# Design review: a nanobody against archaeal thioredoxin

The starting design is a nanobody (VHH) that sits on a loop-rich face of an archaeal thioredoxin, using its CDRs and part of its framework.

Target sequence: MSSELEEIRQKKMQELIKTTSSTQSGGNGFPSAPVVVTDENFEETIKKYPNVVVDCWAPWCGPCRTLSPTIDAMAKDYTGKVVFTKLNTDENINVASKFRIMSIPTLLYFKNGSLVDKTVGALPRPMLESQLKKHLA

Starting nanobody: QWQLVESGGGLVQAGGSLRLSCTASGFTVSRTFNGWYRQTAGNEREWVAFIETSGKLRYADSVKGRFTISRDNAKNTVYLQMNSLKPEDTAVYYCAAAMERYYFVAYYWGQGTPVTVSS

A model of the two together, with the target as the first chain:
Amino acid sequence: MSSELEEIRQKKMQELIKTTSSTQSGGNGFPSAPVVVTDENFEETIKKYPNVVVDCWAPWCGPCRTLSPTIDAMAKDYTGKVVFTKLNTDENINVASKFRIMSIPTLLYFKNGSLVDKTVGALPRPMLESQLKKHLA
Amino acid sequence: QWQLVESGGGLVQAGGSLRLSCTASGFTVSRTFNGWYRQTAGNEREWVAFIETSGKLRYADSVKGRFTISRDNAKNTVYLQMNSLKPEDTAVYYCAAAMERYYFVAYYWGQGTPVTVSS
């Protein structure tokens, strides 16, 4: 039973990555929309790309919904430079516990597989970009 | 100020039932996310049952049909009714609440209540 669930999850993830890559014109194969991450694929994902931002969220979280359009727009605008991802903390408690997520939304900023920064709250885009750009140079 | 206090843990025989309570003070539970989590020895913490802010109930597959989460707004208390208990349910059970602020939702945790299910 659990192996069947894992197979279904992996198949869905592969389809999502394939669809994202094939339907976007920017980034030359880089995602241009946020990628779904889980307890299972988190470590692989943050190591696959040099700059990854993880949006820790939950479906019932009002401020998370407020931030979501900003994250979607930044994922598009930073194609080829930064991969944005979304982690549902209700279902992925192991990653949430590992990084001690006590508030949502929380953005985790990864550079070369290592956590380098985090921001808490549905902050305005200029503030999020200011933090992000500290790590792109 | 704010506080979540768990009670109702203890020792119970397999097949038995136990009701955990989580009473809040300093805030009201009626408009918050409420959850129960558990942690077995040597294992990571896992979710058990949630009440979302909408009132929607969610259960982990391992407890579905056996456990029921509920909320009594008058008593400011969240319950976890645990039926048909198995030794695998032995864990420290934690309640959590999440309260919305303007720009974020903050999680608050209780201290945990141990549950032991003997065979």
């Amino acid at each position: 039973m659990s192996s069947e669930l894992e197979e279904i999850r992996q198949k869905k993830m592969q389809e999502l990555i394939k669809t994202t890559s094939s339907t976007q014109s920017g980034g030359n194969g880089f995602p241009s929309a946020p990628v779904v991450v889980t307890d299972e694929n988190f470590e692989e994902t943050i190591k696959k790309y040099p700059n990854v931002v993880v949006d820790c969220w939950a479906p019932w979280c009002g401020p998370c919904r407020t931030l979501s359009p900003t994250i979607d727009a930044m994922a598009k605008d930073y194609t080829g430079k930064v991969v944005f991802t979304k982690l549902n903390t209700d279902e992925n408690i192991n990653v949430a516990s590992k990084f001690r997520i006590m508030s949502i939304p929380t953005l985790l900023y990864f550079k070369n597989g290592s956590l380098v920064d985090k921001t808490v709250g549905a902050l305005p885009r200029p503030m999020l970009e200011s933090q992000l750009k500290k790590h792109l140079a | 100020q704010w506080q979540l206090v768990e009670s109702g843990g203890g020792l119970v025989q397999a097949g038995g039932s136990l009701r955990l309570s989580c009473t809040a003070s300093g805030f009201t539970v009626s408009r918050t996310f409420n959850g129960w989590y558990r942690q077995t020895a040597g294992n990571e913490r896992e979710w058990v049952a949630f009440i979302e802010t909408s009132g929607k109930l969610r259960y982990a597959d391992s407890v579905k049909g056996r456990f029921t989460i509920s909320r009594d707004n008058a008593k400011n208390t969240v319950y976890l009714q645990m039926n048909s208990l198995k030794p695998e349910d032995t864990a420290v059970y934690y309640c959590a609440a999440a309260m919305e602020r303007y720009y974020f939702v903050a999680y608050y945790w209780g201290q945990g209540t141990p549950v032991t299910v003997s065979s």

Both the structures and the effect of each mutation are computed, not measured. Numbering is sequential along each chain and follows no antibody scheme.

Binder residues F33, E52, T53, A98, V105 and Y107 surround target W60. In CDR3, Y103, V105 and Y107 form backbone hydrogen bonds with target A122, I104 and M102, respectively. CDR2 residue R58 forms salt bridges with target D90 and E91, while framework residues Y37 and E44 meet target I93 and N94 on a helix.

Each candidate is built on, and compared with, the template: the best design so far, initially the starting one.

## Candidate 1: F33Y and F104Y

With F33Y and F104Y, the binder is predicted to bind much less tightly. In the template, F33 in CDR1 rests against target W60, and F104 in CDR3 against target S103 and V120. Each mutation adds a hydroxyl that may be costly to bury, but there is no reliable pose, and neither can be singled out.

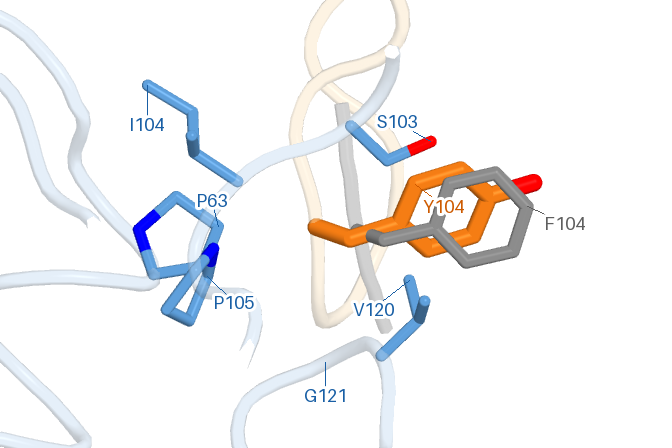
F104Y near target S103 and V120, with the old side chain gray, the new one orange and target residues blue. In every panel, a dashed line is a polar contact in that particular model; the discussion ignores those that don't recur across predictions.

## Candidate 2: F50Y and Y107F

The F50Y/Y107F variant, modelled with the target, seems a much weaker binder. Template F50 in CDR2 touches target D90, while Y107 lies against target W60, M102 and I104. One ring gains a hydroxyl and the other loses one, and the complex is too uncertain to show which matters.

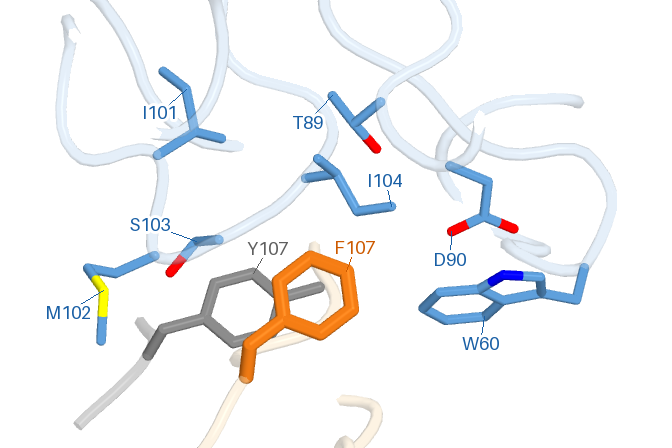
Y107F beside target W60, M102 and I104.

## Candidate 3: R58L

R58L leaves the nanobody a much weaker binder in the prediction, with no dependable placement. Leucine is shorter than arginine and uncharged, so it cannot keep the salt bridges to target D90 and E91. As the only mutation here, it suggests that this acidic patch needs a positive partner.

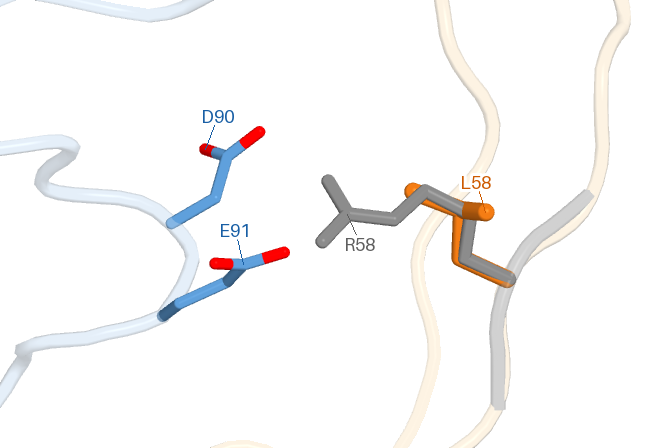
R58L, laid onto the template's pose, near target D90 and E91.

## Candidate 4: T53M and V105W

In the T53M/V105W variant, predicted recognition of the target is far poorer than in the template. Methionine lacks the hydroxyl of T53, which hydrogen-bonds to the backbone of target W60. Tryptophan may crowd the space V105 fills against target W60, C61 and P63. No trustworthy pose emerges to test either explanation.

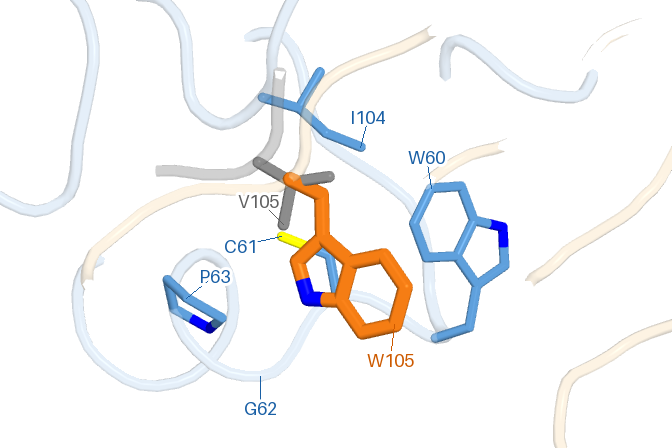
V105W beside target W60, C61, P63 and I104.

## Candidate 5: T53R and Y103G

With T53R and Y103G, the binder is expected to bind much less tightly. Arginine brings bulk and charge beside target W60. Glycine removes the ring resting on target G121 and may loosen the backbone that pairs with target A122. The new contacts cannot be assigned with confidence.

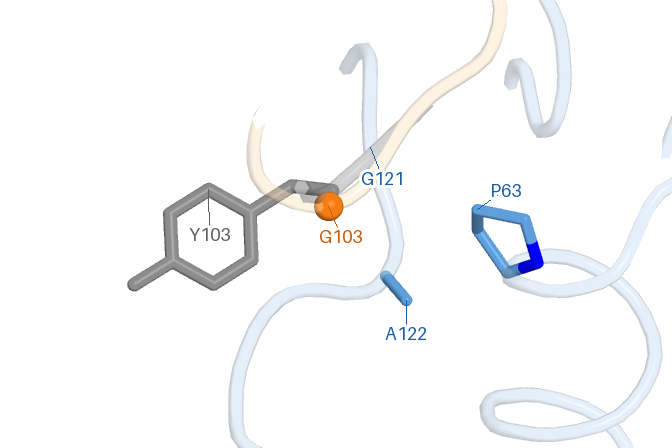
Y103G near target G121 and A122.

## Candidate 6: F33N and Y103G

Modelled in complex, the F33N/Y103G variant seems a weaker binder. It gives up the aromatic side chains that meet target W60 and G121, and its placement is uncertain. Lost packing at either site could explain the decline.

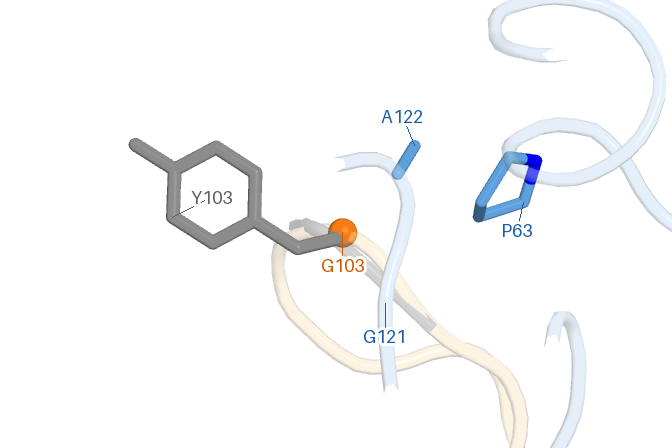
Y103G with target P63, G121 and A122.

## Candidate 7: E100H and F104Y

E100H and F104Y together leave a weaker predicted binder. In the template, E100 in CDR3 leans on target P63, and F104 on target S103 and V120, but the variant has no well-defined pose. Candidate 1 also carries F104Y, though neither candidate isolates it. The starting design remains the template.

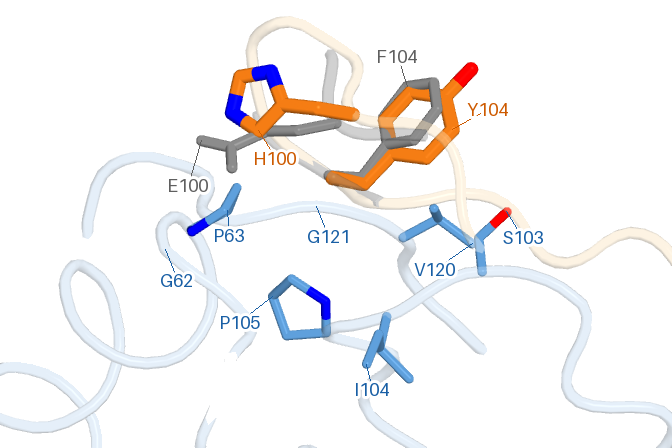
F104Y and E100H near target P63, S103 and V120.

## Candidate 8: Y103T

In the Y103T variant, predicted recognition is greatly improved over the template. Threonine keeps the contact with target G121 and the backbone hydrogen bond to target A122, and now also packs against that alanine. Elsewhere, framework W47 gains contact with target I93.

A compact, β-branched residue favors an extended backbone and may fit this target loop more closely than tyrosine does. Y103T is carried forward in the new template.

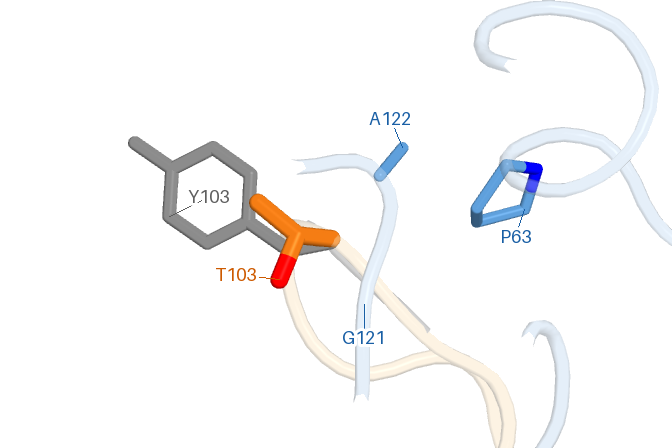
Y103T beside target G121 and A122.

## Candidate 9: F33N and E100W

With F33N and E100W, the binder appears to bind much less tightly in the model. A small amide replaces the ring against target W60, and a bulky indole replaces the glutamate against target P63. Lost packing and crowding are both plausible, but the predicted complex is too doubtful to distinguish them.

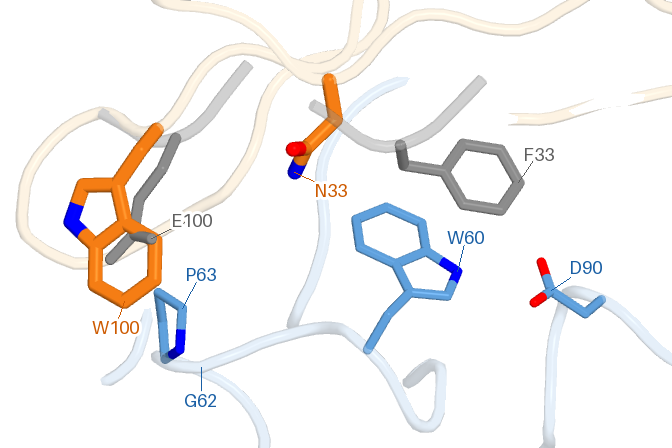
E100W and F33N near target W60 and P63.

## Candidate 10: R58K and F104I

The modelled R58K/F104I variant seems a much weaker binder. Isoleucine still meets target S103 and V120, but lysine only grazes target E91, and the salt bridges disappear. Binder W47 loses target I93, and T53 loses its hydrogen bond to target W60. Binder E52 also no longer sits close to the like charge of target D90.

Arginine's reach and broad guanidinium group may matter beyond its charge, although F104I could share responsibility.

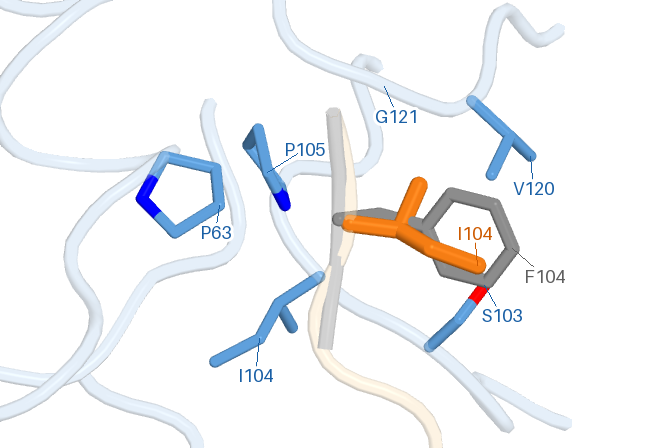
F104I near target S103 and V120, with the template laid onto the new pose.

## Candidate 11: F33H and R58A

F33H and R58A leave the nanobody a far weaker predicted binder. Alanine cannot pair with target D90 and E91, and histidine offers target W60 a smaller, more polar ring. No reliable pose is available, and the result agrees with candidate 3 without isolating either mutation.

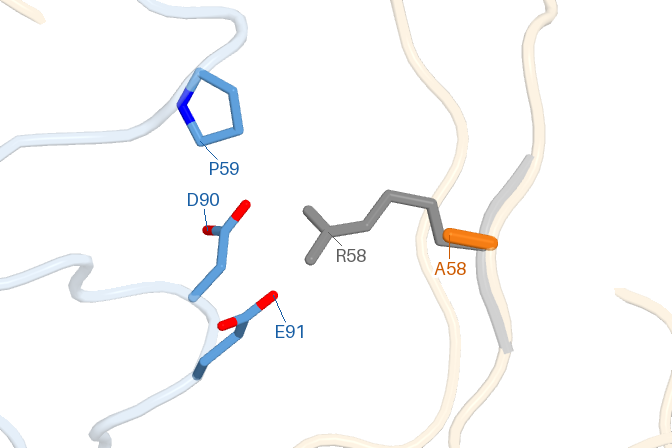
R58A, laid onto the template's pose, near target P59, D90 and E91.

## Candidate 12: R58S and F104I

In the R58S/F104I variant, computed recognition is far poorer than in the template. Serine is short and neutral, a poor match for target D90 and E91, while isoleucine removes the ring beside target S103 and V120. The new arrangement is uncertain, but lost salt bridges again offer a likely explanation.

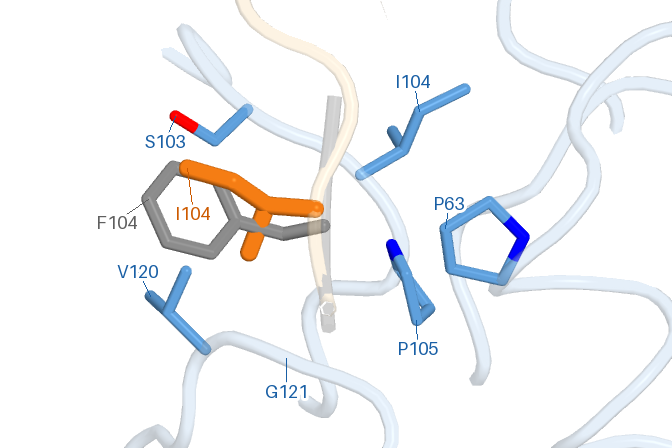
F104I with target S103, P105 and V120.

## Candidate 13: R101F and Y102G

With R101F and Y102G, the binder is predicted to bind more tightly. CDR3 position 101 makes no steady target contact before or after, and position 102 only brushes target P63 in both. Binder V105, however, gains packing against target I104.

Direct contacts at the mutated positions do not explain the gain, which may come from a change in loop shape. Both mutations join Y103T in the template.

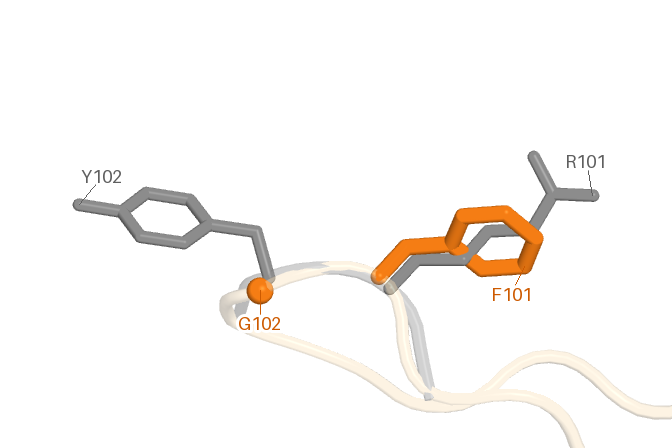
Y102G and R101F, with no target residue near enough to draw.

## Candidate 14: T103F and Y107F

The T103F/Y107F variant, modelled with the target, seems a much weaker binder. It puts a ring back beside target G121 and A122 and removes the hydroxyl from the residue against target W60, M102 and I104. Candidate 8 makes the added bulk suspect, but Y107F also appears in candidate 2, and no dependable pose separates their effects.

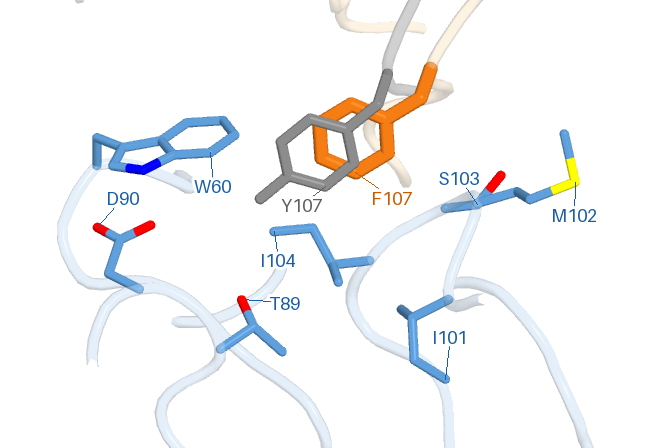
Y107F near target W60, D90, M102 and I104.

## Candidate 15: M99V and A106T

M99V and A106T leave the nanobody a stronger predicted binder. In CDR3, A106 makes only slight contact with target M102 and S103, whereas threonine hydrogen-bonds to that serine. Binder position 99 has no persistent target contact in either form. The new bond is a plausible cause, though an indirect effect of valine remains possible. Both mutations enter the template.

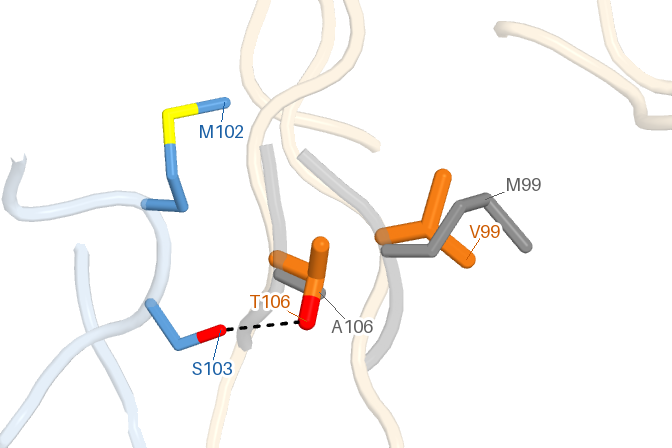
A106T and M99V, with target M102 and S103.

## Candidate 16: F33I and E52W

In the F33I/E52W variant, predicted recognition is far poorer than in the template. Both positions still touch target W60, and E52W removes a negative charge near target D90. However, binder Y37 and W47 lose target I93, and F50 loses target D90. Reshaping the pocket around target W60 may displace this neighboring surface. The template is unchanged.

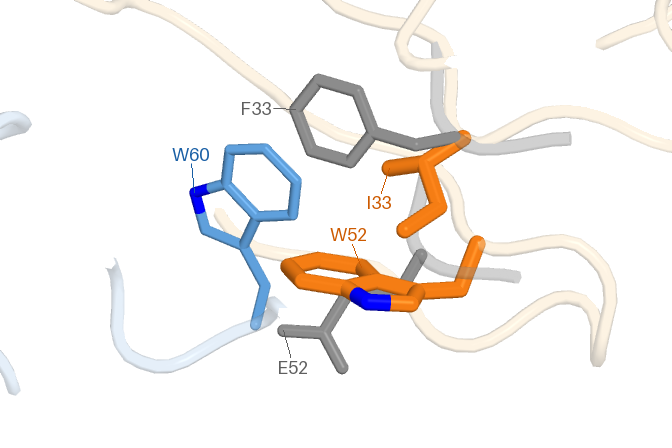
E52W and F33I around target W60, with the template laid onto the new pose.

## Final design: M99V, R101F, Y102G, Y103T and A106T

Candidate 15 is the best design overall. It is predicted to bind far better than the start, with a confidently modelled interface, and all its mutations lie in CDR3.

Final nanobody: QWQLVESGGGLVQAGGSLRLSCTASGFTVSRTFNGWYRQTAGNEREWVAFIETSGKLRYADSVKGRFTISRDNAKNTVYLQMNSLKPEDTAVYYCAAAVEFGTFVTYYWGQGTPVTVSS

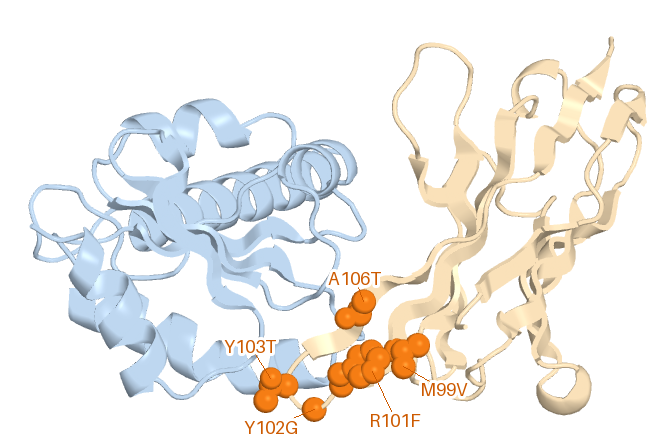
The final complex, with the target pale blue, the binder pale orange and side chains that differ from the start as orange spheres.

## What this target wants

The predictions favor a CDR3 whose backbone pairs with target A122, I104 and M102 through binder T103, V105 and Y107. Threonine is preferred to tyrosine at 103, and a threonine hydroxyl at 106 appears to suit target S103. Binder position 58 favors arginine against target D90 and E91. The evidence is clearest at 58 and 103, where mutations are tested alone.

Around target W60, the favored design keeps aromatic F33 and Y107 with compact T53 and V105. It also keeps the rings of F104 against target V120, Y37 and W47 against target I93, and F50 against target D90.

The predictions argue against replacing binder R58 or returning a large ring to 103. More tentatively, since these mutations come in pairs, they disfavor replacing binder F33 or F104, enlarging 52, 53 or 105, placing glycine at 103, and removing the hydroxyl of Y107.